# A minibinder on the strands of a lipocalin-like protein

Our starting design was a 64-residue minibinder, modelled with its first helix and fourth strand against the strands of a lipocalin-like domain-containing protein from Weeksellaceae.

The target: MFKSLLYLFVFLLFTQCNSQKTVKLMQQIPSFENIEQLEGNWYLIKKTTQQNDVVNSLEIQCLGKLYWEISKINGNYNLKKHFASGKNCETHVIKTDGLNYANGRLNYREGDIVKSELLEKLNEKAFKITEKSFANGETILIETFYEKR

The starting binder: NSPRIAREKQTPYATLRLFENGSFRLFFQGKYIDFDDEEDIRQFASFLNRDEIEELLEELEAQQ

Here is the predicted structure of the unmutated complex.
């Protein structure tokens, strides 16, 4: 006859550690499902840079006049960027071509420059654009925040 | 009647012109945009996330 009494004592000691550390899977906010959800006027709210864990916010003039217009034209979606600067905040429209949204990325041409920008949904009316830059052997993370109005 | 051109730099995408009065003209997308000063151009480059516009400005300023 053997006794599991030692195992029982060890087991009883471990019952004080029955804190249920449920490792919850980190739930990410789902991406926008399609480009139709991106239709609208998305106003620039802020822009930040991060280098070596230091985050800086850029000062932006003419807030309220800087926005991305995403609209459906002749069955295709189009991006127009509305820029403003100077003391009168005069606006200029910058045209793009070939807008598509795939795999969380906004892809388009701006003149001869091809853009593929990581778009991260923050909520139904907000997203950020994330871009990496490389300078002096270091990565600079650039995040630009837009809000639908 | 236009201000005199002080410096100019061209790339395949754009031409940036500095006038003697300190203002700039950027030829971009078949049109031009006038800027009162360097800060306005840097804001434009930042808004478009276009490093090449920032580089063009820096190259223009480095001319002697």
């Amino acid at each position: 006859m053997f006794k599991s009494l030692l195992y029982l004592f060890v087991f009883l000691l471990f019952t004080q550690c029955n804190s249920q550390k449920t490792v919850k899977l980190m739930q990410q906010i789902p991406s926008f499902e399609n480009i139709e959800q991106l239709e609208g006027n998305w106003y620039l709210i802020k822009k930040t840079t991060q280098q070596n864990d230091v985050v800086n916010s850029l000062e932006i003039q003419c807030l309220g006049k800087l926005y991305w217009e995403i609209s459906k034209i002749n069955g295709n979606y189009n991006l127009k960027k509305h820029f403003a600067s100077g003391k009168n905040c005069e606006t200029h429209v910058i045209k793009t071509d070939g807008l598509n949204y795939a795999n969380g990325r906004l892809n388009y041409r701006e003149g001869d420059i091809v853009k593929s920008e990581l778009l991260e949904k923050l909520n139904e009316k907000a997203f950020k654009i994330t871009e990496k830059s490389f300078a002096n052997g270091e990565t600079i993370l650039i995040e630009t925040f837009y809000e639908k109005r | 009647n236009s201000p005199r051109i002080a410096r100019e730099k061209q790339t395949p995408y754009a031409t940036l012109r500095l006038f003697e009065n300190g203002s700039f003209r950027l030829f971009f997308q078949g049109k031009y945009i006038d800027f009162d000063d360097e800060e306005d151009i840097r804001q434009f480059a930042s808004f478009l996330n276009r490093d090449e516009i920032e580089e063009l400005l820096e190259e223009l300023e480095a001319q002697q």

The binder's Phe47 sat among the target's Leu44, Leu66, Trp68 and Phe83. Beside it, binder Phe44 and Leu48 rested on target Ile94, and binder Arg50 paired with target Glu110.

All structures and outcomes here were computed, with no assay behind them. Each round edited the best design so far, which we'll call the reference.

## The first helix and the loop beyond it

With Y13F, K31V, D40L and R50Y introduced in round one, predicted affinity fell sharply. Tyrosine could not replace the binder's salt bridge to target Glu110, a possible cause, but the variant had no reliable placement to inspect.

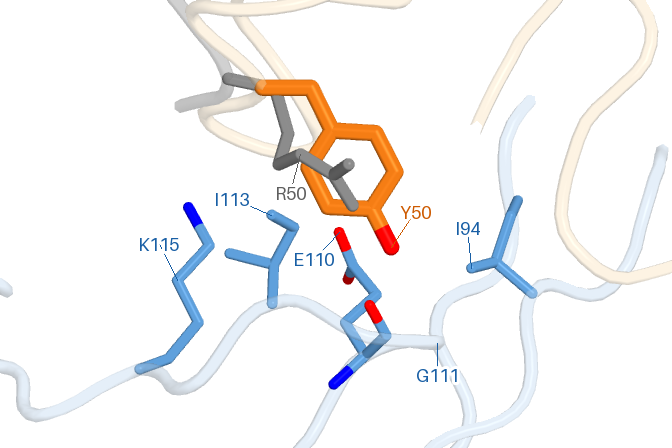
R50Y overlaid on the earlier pose near target Glu110 and Ile113, with the old side chain gray, the new orange and target residues blue. In every panel, a dashed line is a polar contact in that particular model; the text goes by what most predictions agree on, which may be fewer bonds.

Round two modified the binder through N49G and R50S, and its computed affinity dropped steeply. No convincing complex emerged. Binder Asn49 had bonded to target Lys115 through its backbone, which glycine retains, so losing the arginine seemed the likelier cause.

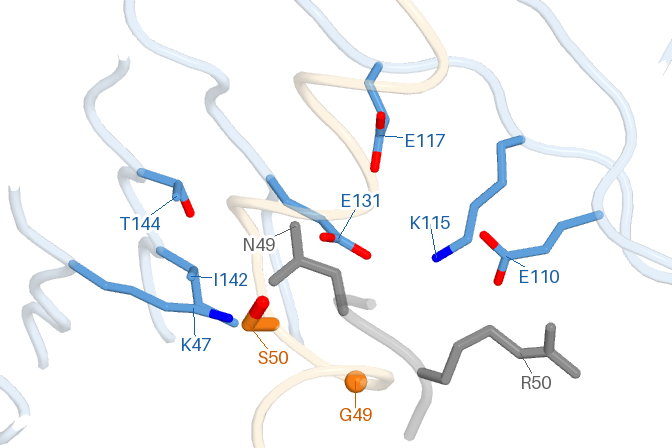
R50S and N49G overlaid on the earlier pose near target Glu110 and Lys115.

What Q29A, F44Y, L48F and E52Q did in round three was greatly reduce predicted binding. Two enlarged binder side chains may have crowded target Phe83 and Ile94, though the pose was too uncertain to tell.

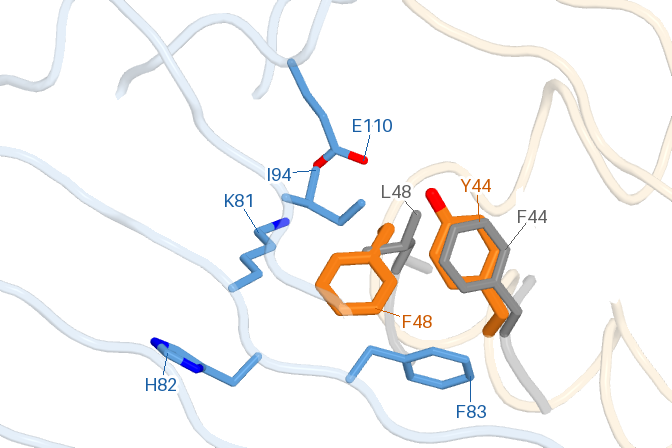
L48F and F44Y near target Lys81, Phe83 and Ile94.

With L48A, N49S, R50P and E52M in round four, modelled affinity fell heavily. Alanine gave up leucine's packing against target Lys81, Ile94 and Glu110, and proline lost the salt bridge. New hydrogen bonds to target Lys81, Ser85 and Glu110 apparently could not compensate.

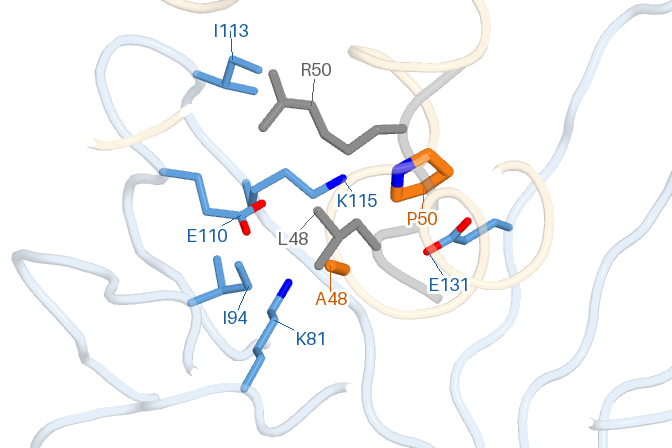
L48A and R50P near target Lys81, Ile94 and Glu110.

Round five brought L48M, N49H and R50S, and expected affinity plunged. The binder found no dependable position. Serine, short and neutral, could not reproduce arginine's charge pairing with target Glu110, which may have mattered.

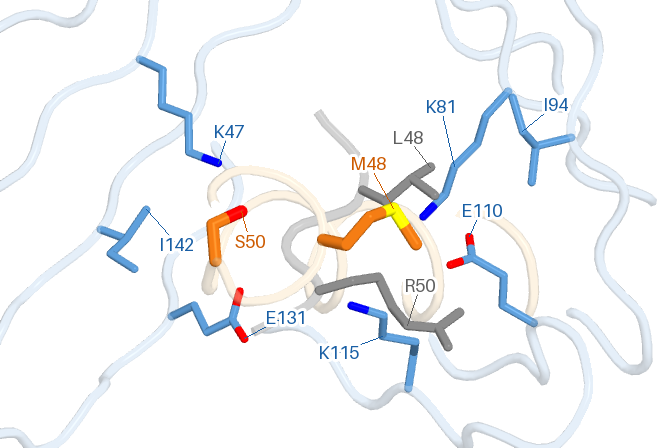
R50S and L48M overlaid on the earlier pose near target Ile94 and Glu110.

The effect of R25E, S46D, L48M and R50S in round six was much weaker predicted binding, with the pose unresolved. Losing binder Arg50 was again a suspect, though it had never been changed alone. The starting design remained the reference.

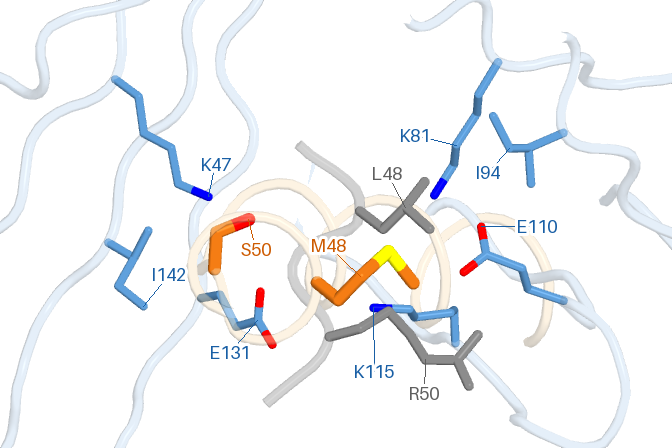
R50S and L48M overlaid on the earlier pose near target Lys81 and Glu110.

## Around the target's Phe83 and Ser85

With F44L and D51Y in round seven, computed affinity fell sharply, leaving no trustworthy pose. Binder Asp51 had made no steady contact, whereas binder Phe44 had lain against target Phe83 and Ile94. Perhaps leucine covered that surface less well than a flat ring.

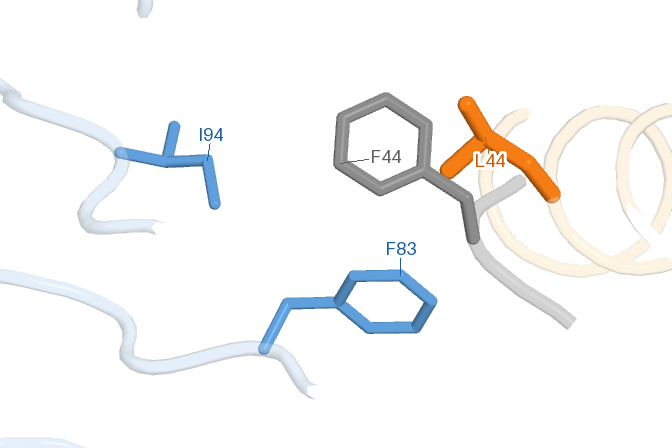
F44L overlaid on the earlier pose beside target Phe83 and Ile94.

Round eight changed the binder through K31Q, D40E, S46D and L48M, and predicted affinity rose. The longer binder Glu40 still touched target Ser85 but also reached Gln61 and hydrogen-bonded to the Gly86 backbone. Binder Asp34 and Phe35 settled against target Ser85 too.

Binder Gln31 kept the bond to target Val93 and Met48 kept leucine's packing partners, although position 46 lost its hydrogen bonds to target Lys47. The closer fit around target Ser85 plausibly helped, but no edit was isolated. All four entered the reference.

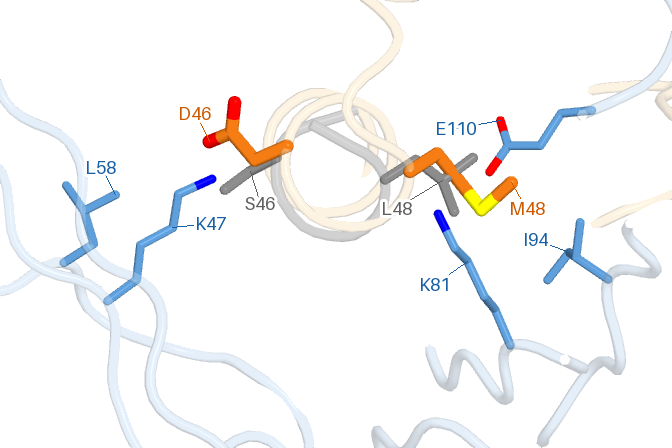
L48M and S46D with target Lys47, Lys81, Ile94 and Glu110.

What Q29E, E39R and F44Y did in round nine was cut modelled binding severely. Placement was uncertain. An added hydroxyl may have suited target Phe83 and Ile94 poorly, but the charge changes could also have been responsible.

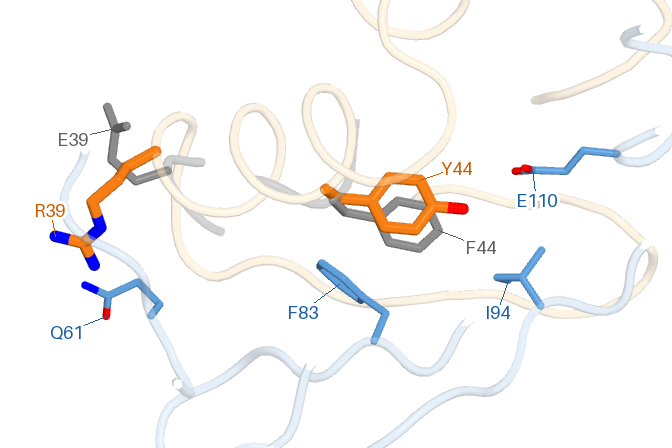
F44Y and E39R near target Gln61, Phe83 and Ile94.

With D37N, D51Q, E54R and E61L in round ten, expected affinity dropped steeply and no clear pose remained. None of these binder positions had steadily touched the target, so the contacts offered no explanation.

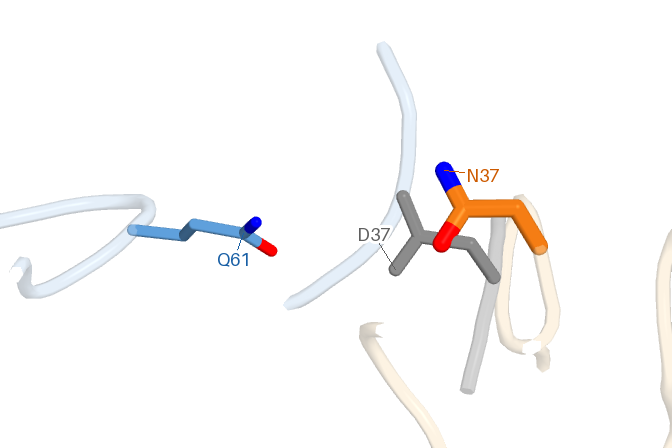
D37N overlaid on the earlier pose near target Gln61.

## The hydrophobic centre and the target's Glu110

Round eleven introduced Y32L, I33L, M48Q and N49H, and predicted affinity fell far below the reference, without a credible complex. Polar glutamine may have been a poor substitute against target Ile94, and reshaping binder Ile33 may have disturbed its fit against target His92.

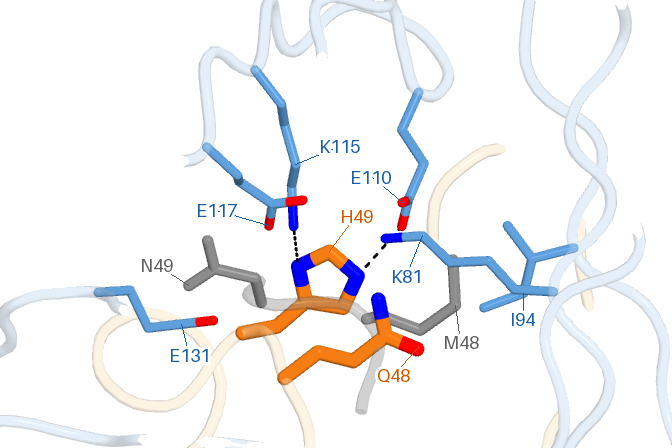
M48Q and N49H near target Lys81, Ile94 and Lys115.

The effect of E40I, F44Y and F47Q in round twelve was a large loss of computed binding. The pose was unreliable, but the chemistry suggested reasons: glutamine removed the ring from the target's hydrophobic pocket, and isoleucine's side chain could not hydrogen-bond to target Gly86.

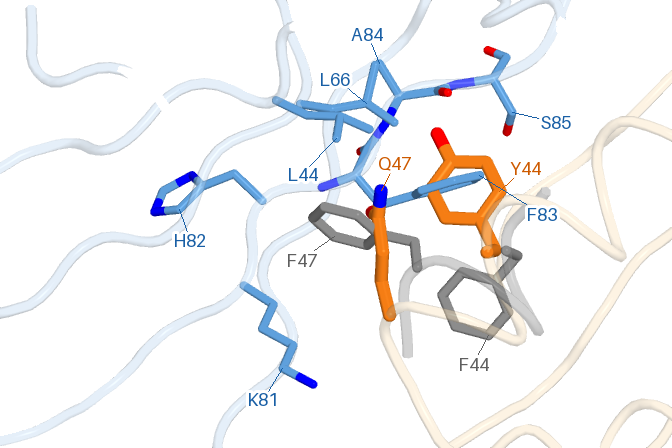
F47Q and F44Y overlaid on the earlier pose near target Leu44, Leu66 and Phe83.

With F28Y, E39A and N49G in round thirteen, predicted affinity rose. Binder Phe28 had only grazed target Ile94; tyrosine pressed against it and hydrogen-bonded to target Glu110, a plausible source of the gain. Binder Gly49 preserved the backbone bond to target Lys115, binder Ala39 made no steady contact, and binder Arg50 switched its salt bridge from target Glu110 to Asp112. This became the reference.

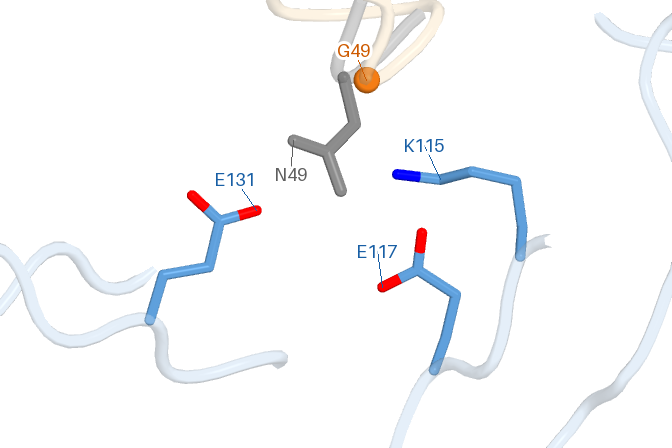
N49G near target Lys115, Glu117 and Glu131.

Round fourteen altered the binder through Y28R and D34S, and modelled affinity fell sharply. Serine kept the backbone bond to target Ser85. Arginine, despite its complementary charge, scarcely met target Glu110, and the binder's bonds to target Lys81, Val93 and Lys95 disappeared. Tyrosine's fit seemed more useful here than charge.

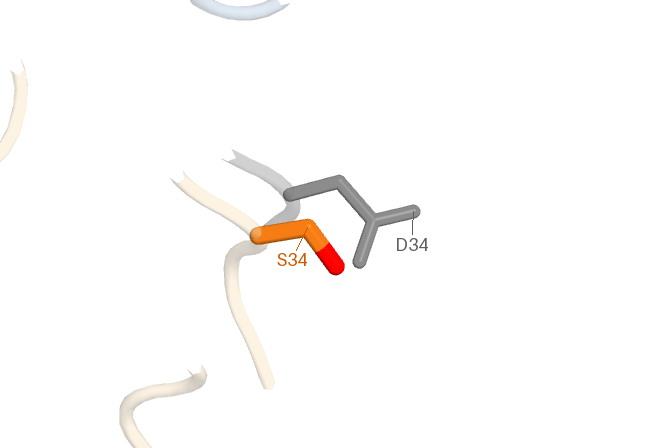
D34S, with no target residue close enough to draw.

What R50V, D51Q and L60V did in round fifteen was reduce predicted binding. Binder Val50 still leaned on target Ile113 but could not pair with Asp112, and binder Tyr28 lost its bond to target Glu110. The other edited positions lacked steady contacts, suggesting that arginine's charge mattered.

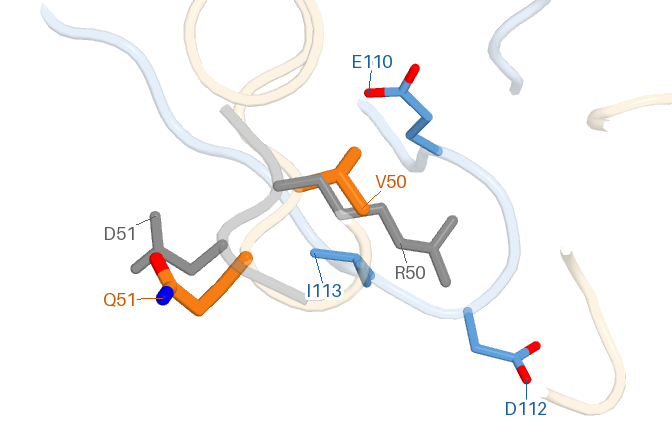
R50V and D51Q near target Glu110, Asp112 and Ile113.

## The binder's fourth strand

With F35V and D51Q in round sixteen, computed affinity held about steady. The smaller valine stayed against target Ser85 but let go of Phe83, which binder Ile33 picked up, perhaps in compensation. Binder position 51 still had no steady partner. Neither edit was kept.

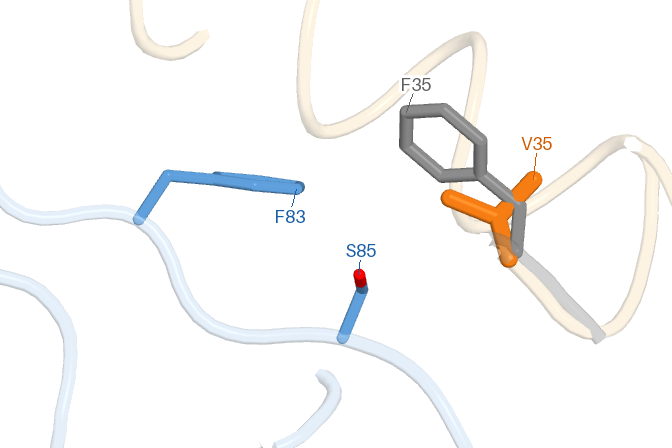
F35V beside target Phe83 and Ser85.

Round seventeen made the edits Q31E and E40I, and expected affinity plunged, with no dependable pose. Binder Gln31 had bonded to target His92 and the Val93 backbone, and binder Glu40 to the backbone of target Gly86. Charged glutamate cannot donate hydrogen bonds as glutamine does, and isoleucine is nonpolar, so either edit could have hurt.

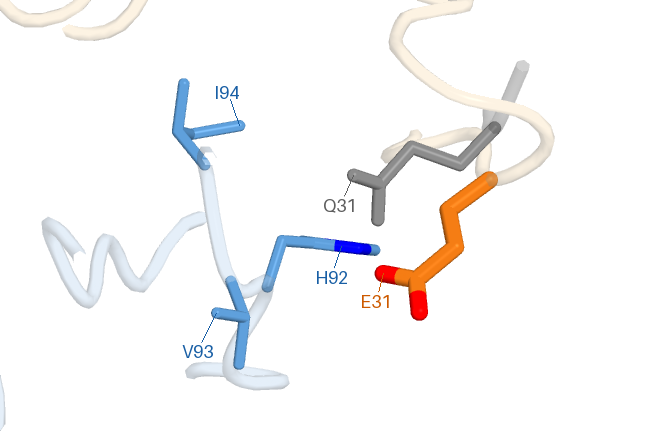
Q31E overlaid on the earlier pose beside target His92, Val93 and Ile94.

## Along the binder's helices

What L26I and E54R did in round eighteen was improve predicted binding. Binder Glu54 had lacked a steady partner; arginine formed a salt bridge with target Glu131 and lay against Ser133 and Ile142. Binder position 26 stayed out of contact, making the charge reversal the likelier contributor. E54R had also been part of round ten's loss, so context apparently mattered. Both edits joined the reference.

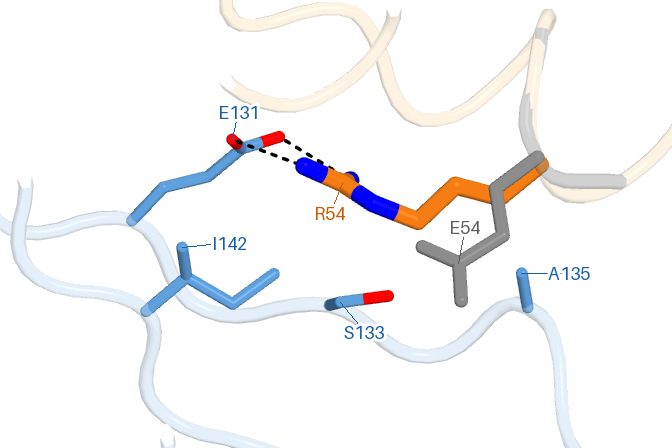
E54R near target Glu131, Ser133 and Ile142, with the old binder overlaid on the new pose.

With A45L, F47H and E55K in round nineteen, modelled affinity fell heavily. Histidine stayed in the pocket and made hydrogen bonds, but lost packing against target Trp68, Lys81 and His82. Burying a polar ring may have cost more than those bonds returned. Binder Leu45 found no steady contact and position 55 lost target Ala135, so the blame could be shared.

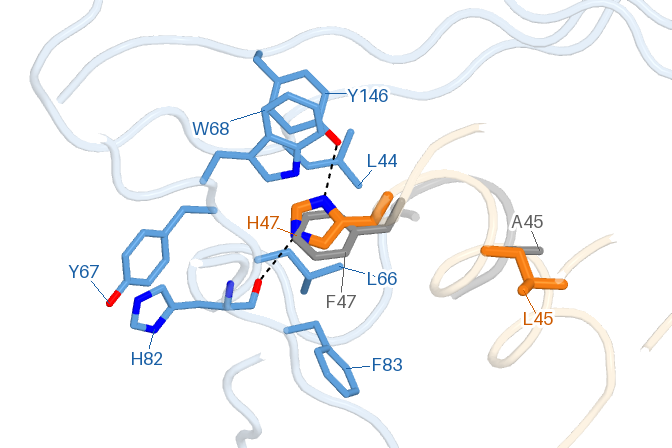
F47H and A45L with target Leu66, Trp68, Phe83 and Tyr146.

## What this target wants from a binder

The best design came from round eighteen and was predicted to bind far better than the start. It carried L26I, F28Y, K31Q, E39A, D40E, S46D, L48M, N49G and E54R.

Its sequence: NSPRIAREKQTPYATLRLFENGSFRIFYQGQYIDFDDEAEIRQFADFMGRDEIRELLEELEAQQ

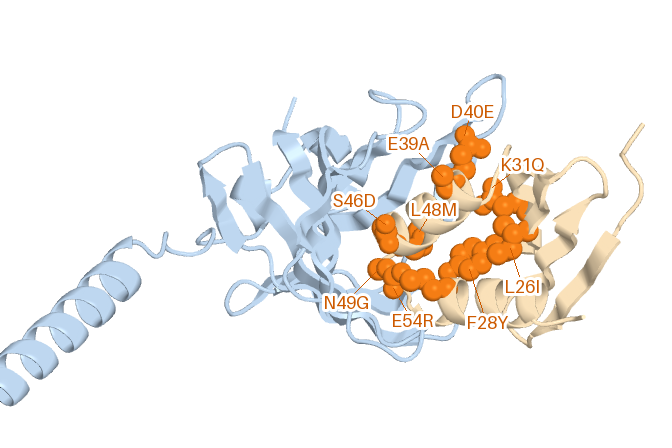
The final complex, with the target pale blue, the binder pale orange and side chains changed from the start as orange spheres.

Because edits came in groups, the lessons for single positions remained inferences. The predictions favored a hydrophobic centre on the binder: phenylalanine at 47 among target Leu44, Leu66, Trp68 and Phe83, another at 44, and methionine or leucine at 48 against target Ile94.

Around it, they favored polar side chains with the reach to meet a partner: binder Tyr28 to target Glu110, binder Gln31 to target His92 and Val93, and binder Glu40 to target Gly86. Arginines at binder positions 50 and 54 complemented the target's acidic Glu110, Asp112 and Glu131. Glycine sufficed at binder position 49, and valine was tolerated at 35.

The predictions disfavored binders that removed Arg50, traded Tyr28 for arginine, replaced Phe44 with leucine or tyrosine, made position 40 hydrophobic, or put polar side chains at 47 or 48.